Interviewer: The target is the TnpV protein from Clostridia: MLEEMTYKEVDGLLYPQIEMPDETEDLTKLGKYGRMAMNYLKENEPARYKTLMRFGKMYEKMSAVEEEANQLYDQLEMQYLAKHKPQNPSSTMEMWKIREQAKMQAEEVVLNQIVMRFH

The starting nanobody, numbered sequentially like the target, is: EVQLVESGGGLVQPGGSLRLSCAASGFTFSKNQMSWVRQAPGKGLEWIGRIMVIGLTDYNPSLKSLVTISRDNSKNTLYLQMNSLRAEDTATYYCARLVIVLDDDGNAIDVLDYWGQGTTVTVSS

Structure prediction before any mutation:
């Protein structure tokens, strides 16, 4: 979505106001999936990457991707844990393995469906 | 009770455009993925695409240039914009709720768990 252009009047003439926003601080706030999506664009969609950086829309777009990714990740992790219970509930090793597998399964789906693609 | 009600179908000329709507109730629309599917007369189901919670979309590659899926969470409404319609786009169009489910092997499966009754689009001179 393109932002509405604004104009400034000087001596009866209209000049477009083009700001070059600096997102450097905001971009440091991106989490894992937002940063991965941004790097994916940089490496695989460089024209899109440059467009988002030029118009100061990178943080807005990548934080939306990160939110979508985290919501799906949480859903899938919970699904996995609901389906996979330890045979010995007192076993910390068994519980750790189940939790790690849940994370691996959720992340694989999220990377493939949300993060590693055109934004 | 989950309900999905499609509307906006009808007769349209080749090359025309049409926007379909799907009114959703009985669940938290803004937290669910949604999908469009169509079925031409005498044919099987053809997946059109989906829209995820924040608005990320995926489309059937054969239809990608013809369709746009959007949503308005404040109105609990899913939309399908179709352009440059052809006779082969004549079909009943269904909206459906999409849930991603992990199977027993950990693979992701897309499940369309609730469907509307459909709205019919006829592309004809």
């Amino acid at each position: 979505m393109l932002e509405e252009m604004t104009y400034k009047e000087v001596d009866g003439l209209l000049y477009p106001q083009i700001e070059m926003p600096d997102e450097t601080e905001d971009l440091t706030k991106l989490g894992k999936y937002g940063r991965m999506a941004m790097n994916y664009l940089k490496e695989n969609e460089p024209a899109r990457y440059k467009t988002l950086m030029r118009f100061g829309k990178m943080y807005e777009k990548m934080s939306a991707v990160e939110e979508e990714a985290n919501q799906l990740y949480d859903q899938l992790e919970m699904q996995y844990l609901a389906k996979h219970k330890p045979q010995n509930p007192s076993s910390t090793m068994e519980m750790w393995k189940i939790r790690e597998q849940a994370k691996m399964q959720a992340e694989e789906v999220v990377l493939n469906q949300i993060v590693m693609r055109f934004h | 009770e989950v309900q999905l009600v499609e509307s906006g179908g009808g007769l349209v000329q080749p090359g025309g455009s049409l926007r379909l709507s799907c009114a959703a109730s009985g669940f938290t629309f803004s937290k669910n993925q949604m999908s469009w599917v169509r079925q031409a007369p005498g044919k099987g189901l053809e997946w059109i695409g989906r829209i995820m919670v924040i608005g990320l979309t995926d489309y059937n590659p054969s239809l990608k240039s013809l369709v746009t899926i959007s949503r308005d969470n404040s109105k609990n409404t899913l939309y399908l914009q179709m352009n440059s319609l052809r006779a082969e786009d004549t079909a009943t169009y269904y909206c459906a709720r999409l849930v991603i489910v992990l199977d027993d092997d950990g693979n992701a499966i897309d499940v369309l768990d609730y469907w509307g009754q459909g709205t019919t689009v006829t592309v004809s001179s």

Designer: All structures here are computed, so every effect on binding is a prediction rather than a measurement.

Interviewer: What do L102E and G106L do in the binder's CDR3?

Designer: Computed binding goes far down. Leu102 originally rests against target Leu76, while Gly106 grazes target Gln105. The mutant has no reliable pose, but a charge beside that leucine may be costly.

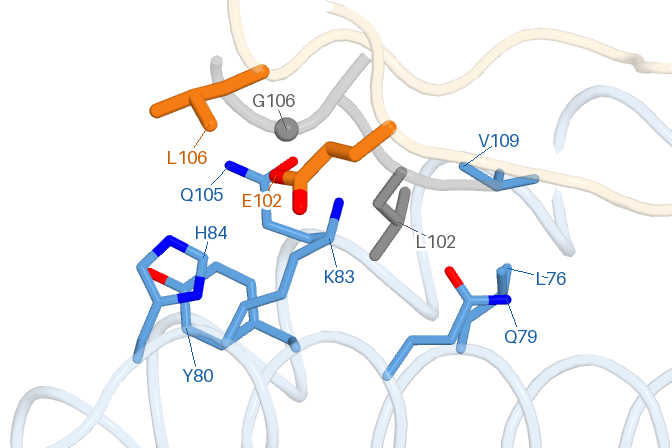
L102E and G106L overlaid on the template pose, with old side chains gray, new ones orange and target residues, including Leu76 and Gln105, blue. Only one of the repeated predictions is pictured each time, with dashes for its possible hydrogen bonds; the discussion ignores those that don't recur across predictions.

Interviewer: What about V53Q in CDR2 with I100Y in CDR3?

Designer: That design ranks far worse. In the template, Val53 contacts target Gln71 and Ile100 contacts target Leu72. Tyrosine might be too bulky there, but its placement is uncertain and neither mutation is isolated.

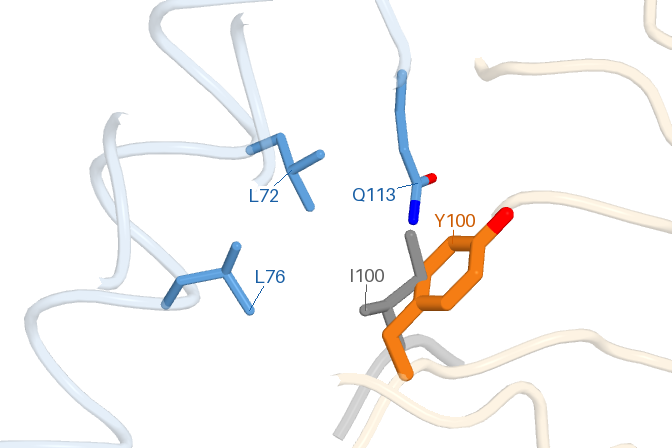
I100Y overlaid on the template pose near target Leu72, Leu76 and Gln113.

Interviewer: And M52L in CDR2 with L102D?

Designer: A large predicted loss. Met52 lies against target Glu68 and Ile114, and no dependable model shows what replaces those contacts. Another acid at binder position 102 makes me suspect that the surface around target Leu76 prefers a hydrophobic partner.

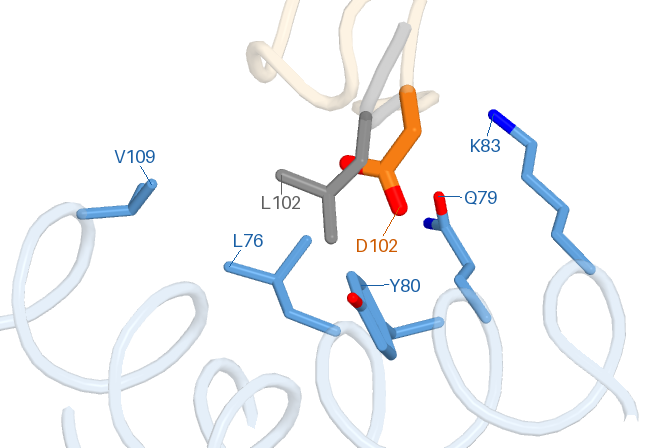
L102D overlaid on the template pose near target Leu76, Tyr80 and Val109.

Interviewer: How does R50A in CDR2 fare with D110E in CDR3?

Designer: It comes out far behind in the prediction, without a settled pose. Arg50 sits near the like-charged target Arg117 but hydrogen-bonds to target Gln113, which binder Asp110 only brushes. Losing that bond may outweigh any relief from repulsion.

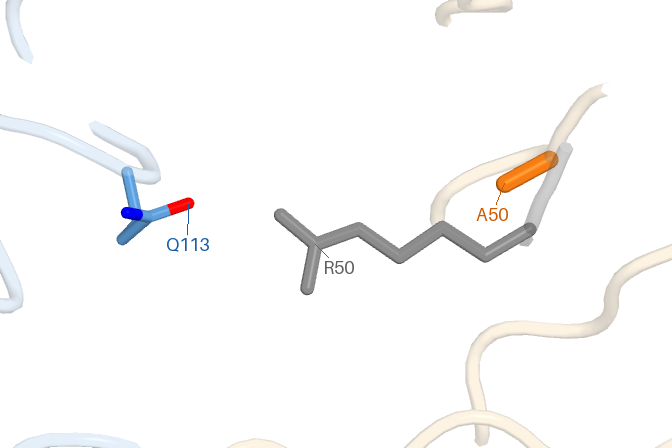
R50A beside target Gln113.

Interviewer: What happens with I54S in CDR2 and V101T in CDR3?

Designer: The design ranks worse. Ile54 nestles against target Ala64, Glu67 and Glu68, whereas Val101 hardly reaches target Gln79. The new contacts are uncertain, though a small, polar serine probably covers that helix less well.

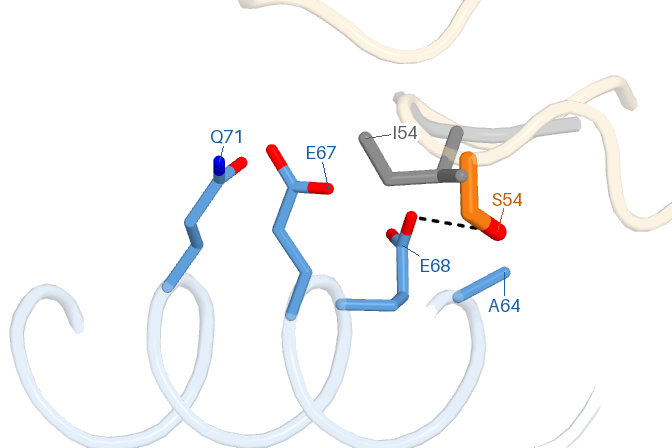
I54S beside target Ala64, Glu67 and Glu68.

Interviewer: And L102W alone?

Designer: A predicted gain, and this becomes the template. Leucine packs only against target Leu76. Tryptophan spreads across target Leu76, Gln79, Tyr80, Gln105, Ala106 and Val109, and hydrogen-bonds to the Leu76 backbone. Its broad ring and NH donor seem to suit this surface between helices. Binder Leu56 and Asp103 also gain backbone hydrogen bonds to target Glu68 and Lys83, respectively.

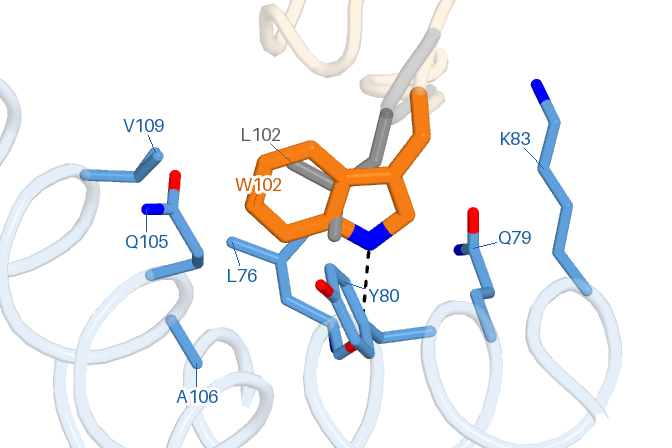
L102W among target Leu76, Tyr80, Gln105 and Val109.

Interviewer: What does V53Q do alongside G106D?

Designer: Computed binding goes up, so both join the template. Gln53 keeps valine's backbone hydrogen bond to target Glu68. Where glycine offers almost nothing, Asp106 forms a salt bridge with target Lys83 and a hydrogen bond to target His84. That plausibly explains the gain, although binder Asp104 loses its own bridge to that lysine and the mutations aren't separated.

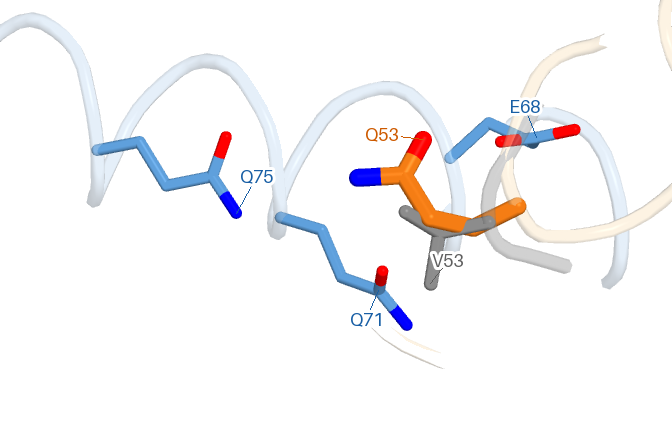
V53Q beside target Glu68, Gln71 and Gln75.

Interviewer: What follows from D106P?

Designer: The design is far inferior by the score and can't be placed reliably. Proline cannot reproduce aspartate's bonds to target Lys83 and His84, and its rigid ring may also distort CDR3.

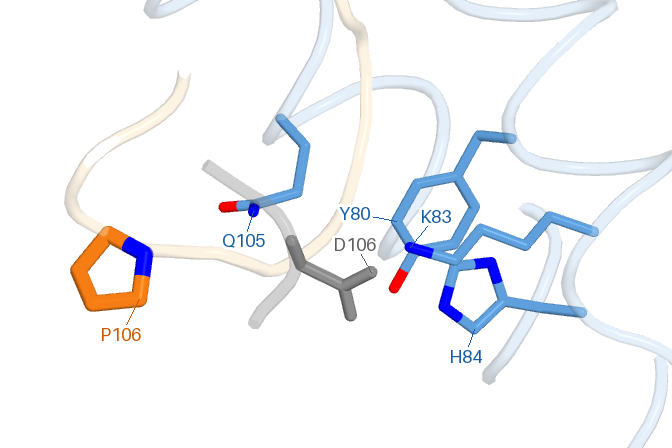
D106P overlaid on the template pose near target Lys83 and His84.

Interviewer: How about T57Y in CDR2 with D106Y?

Designer: It ranks far worse, with no trustworthy pose. Thr57 bonds to target Arg117 through its backbone, which tyrosine could in principle preserve. Tyr106, however, lacks the charge to pair with target Lys83, and either ring might crowd the interface.

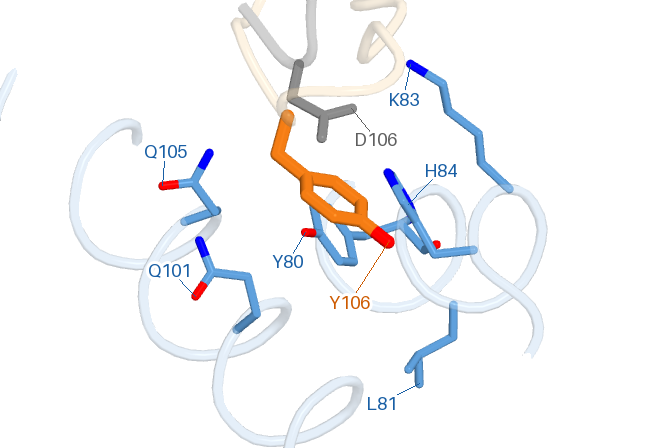
D106Y overlaid on the template pose near target Tyr80, Lys83 and His84.

Interviewer: And Q33K in CDR1 with M52L?

Designer: This pair comes out ahead in the prediction and enters the template. Gln33 only skims target Leu72, whereas Lys33 forms a salt bridge with target Glu68. Leu52 trades methionine's packing against target Ile114 for glancing contacts. Binder Gln53 also gains a hydrogen bond to target Gln71, and Trp102 a backbone bond to target Gln79. The new charge pair is the likelier contributor, though that is an inference.

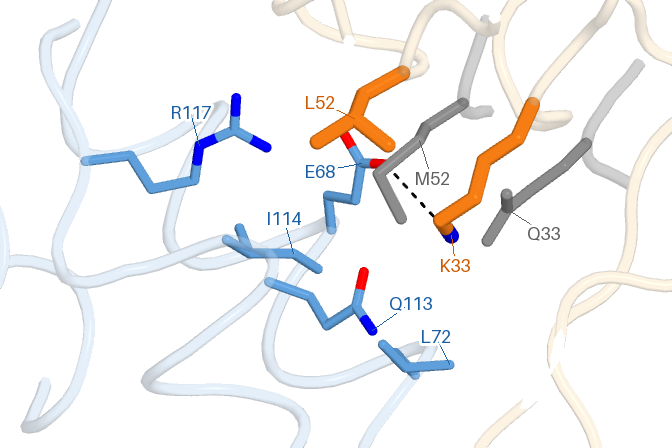
Q33K and M52L near target Glu68, Leu72 and Ile114.

Interviewer: What do V101S and W102L give?

Designer: A predicted loss. Ser101 keeps little of valine's contact with target Gln79. Leu102 still meets target Leu76, Gln79, Tyr80 and Gln105, but misses Ala106, Val109 and the hydrogen bond to the Leu76 backbone. Both smaller side chains appear to leave the fit looser.

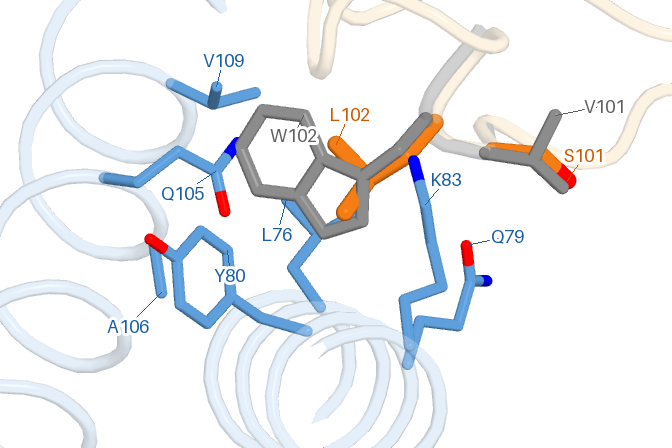
V101S and W102L near target Leu76, Gln79, Ala106 and Val109.

Interviewer: And W102L with D106P?

Designer: Computed binding drops steeply. Leucine again covers less than tryptophan, and Pro106 leans on target Tyr80 in place of aspartate's bonds to target Lys83 and His84. The binder shifts, and its Ile100 and Asp103 lose their backbone hydrogen bonds to the target, suggesting a disturbance along CDR3.

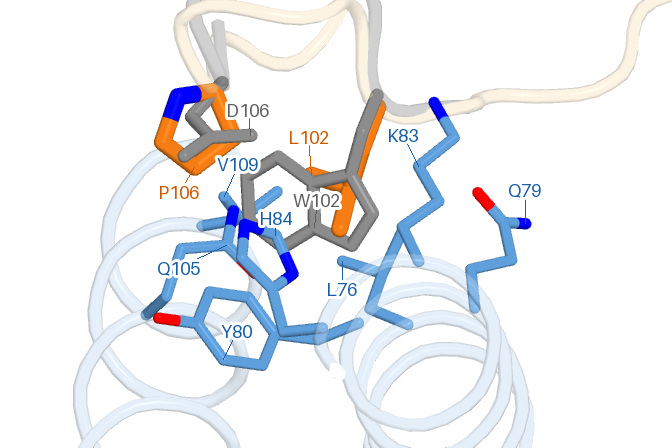
W102L and D106P near target Leu76, Tyr80, Lys83 and His84.

Interviewer: How do Q53I and D106G compare with the template?

Designer: They rank worse. Ile53 retains the packing and backbone bond with target Glu68 but loses glutamine's hydrogen bond to target Gln71. Gly106 gives up target Lys83 and His84, and binder Trp102 loses touch with target Ala106. Polar contacts disappear at both mutated sites, so either could matter.

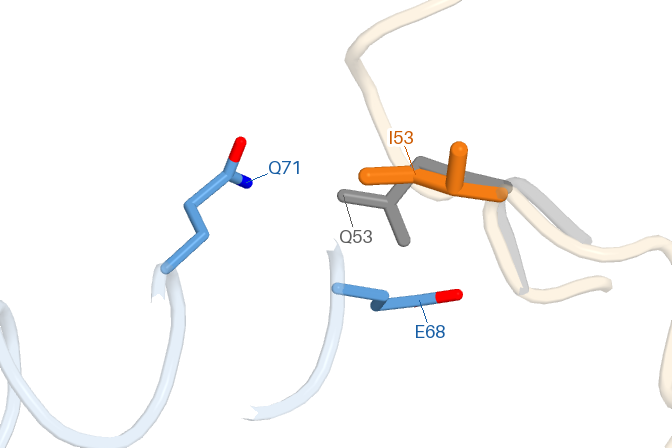
Q53I beside target Glu68 and Gln71.

Interviewer: What about Q53N with I100Y?

Designer: That design falls far behind in the prediction. The shorter Asn53 loses target Glu68 and scarcely reaches target Gln71. Tyr100 finds no lasting contact, whereas isoleucine engages target Leu72 and Gln79. The pose moves, and binder Leu56, Thr57 and Val101 lose contacts too.

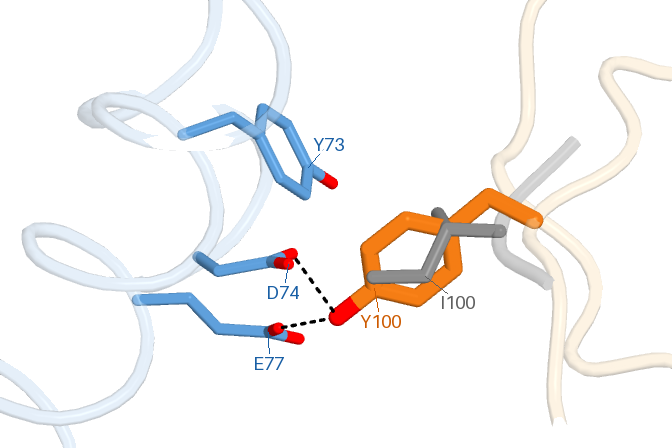
I100Y near target Tyr73, Asp74 and Glu77, with the template overlaid on the variant's pose.

Interviewer: What does A108S do in CDR3?

Designer: It brings a large predicted loss. Ala108 sits against target Val109, where a hydroxyl may shed water without finding a partner. With no dependable pose, the contacts don't fully explain so large an effect.

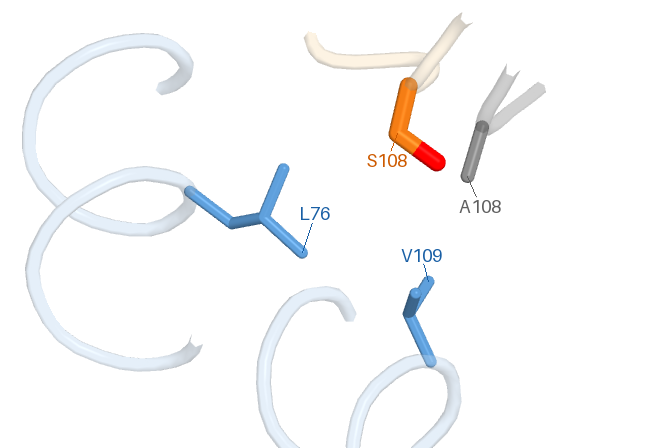
A108S overlaid on the template pose near target Leu76 and Val109.

Interviewer: And I54A with I100Y?

Designer: Far inferior by the score, and its placement is unresolved. Alanine probably can't match the reach of Ile54 across target Ala64, Val65 and Glu68. Tyrosine again replaces the isoleucine facing target Leu72. Every design with I100Y fares badly, though always with a second mutation present.

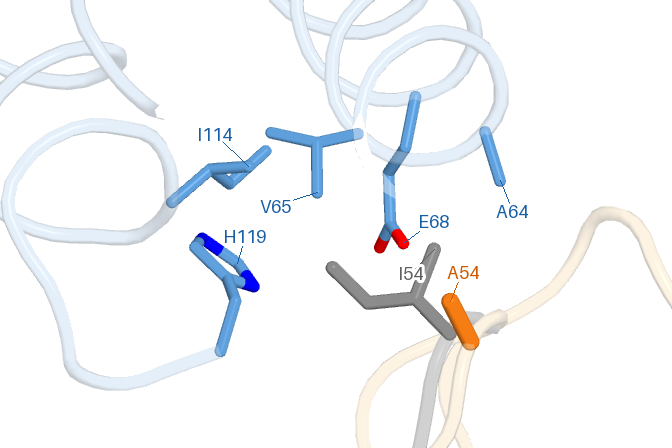
I54A overlaid on the template pose near target Ala64, Val65 and Glu68.

Interviewer: How does Q53H fare with D104W in CDR3?

Designer: Computed binding goes down sharply, leaving no clear pose. Histidine may not reproduce glutamine's fit against target Glu68 and Gln71. Asp104 only brushes target Lys83, but a bulky, uncharged replacement could alter the loop.

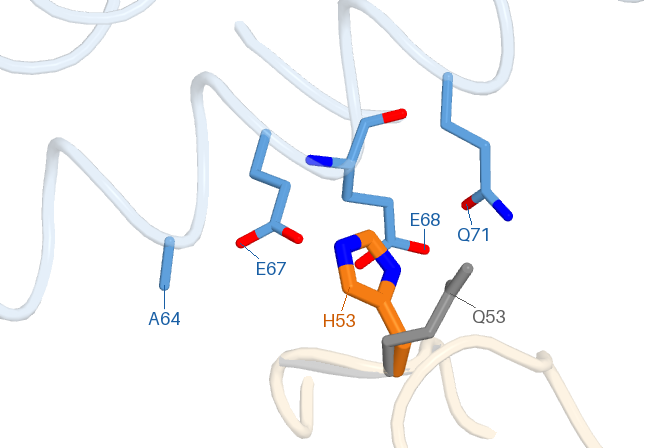
Q53H overlaid on the template pose near target Glu68 and Gln71.

Interviewer: And W102Y?

Designer: It ranks far worse, and tyrosine's contacts can't be assigned. An aromatic ring alone seems insufficient. Tryptophan's fused rings probably have the shape to span target Leu76 through to Val109 while donating a hydrogen bond to the target backbone.

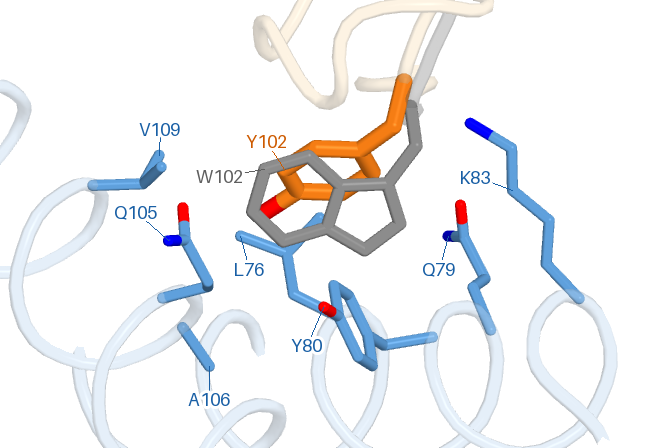
W102Y overlaid on the template pose near target Leu76, Tyr80 and Val109.

Interviewer: Which design ranks best overall?

Designer: The one carrying Q33K, M52L, V53Q, L102W and G106D, which comes out far ahead of the start in the prediction: EVQLVESGGGLVQPGGSLRLSCAASGFTFSKNKMSWVRQAPGKGLEWIGRILQIGLTDYNPSLKSLVTISRDNSKNTLYLQMNSLRAEDTATYYCARLVIVWDDDDNAIDVLDYWGQGTTVTVSS

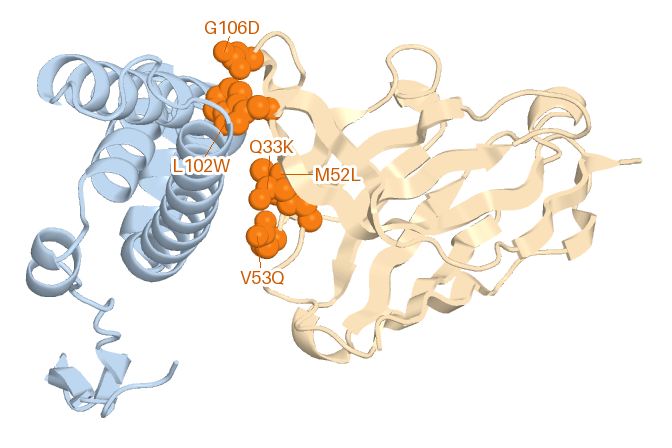
The whole final complex, with the target pale blue, the binder pale orange and side chains that differ from the start as orange spheres.

Interviewer: So what does this target want from a binder?

Designer: In CDR3, the predictions favor tryptophan at 102 to bridge the target helices, and aspartate at 106 for target Lys83 and His84. Nearby they favor nonpolar side chains, with binder Ile100, Val101 and Ala108 meeting target Leu72, Gln79 and Val109, respectively.

Around target Glu68, they favor a positive Lys33, a hydrogen-bonding Gln53 and a hydrophobic Ile54. Binder Arg50 bonds to target Gln113, while binder Leu56, Thr57 and Asp58 hold target Arg117 through packing, a backbone bond and a salt bridge.

The clearest things to avoid are tyrosine at 102, proline at 106 and serine at 108, each a large predicted loss by itself. Paired mutations also argue, less directly, against acids at 102, tyrosine at 100, small side chains at 54 and removing Arg50.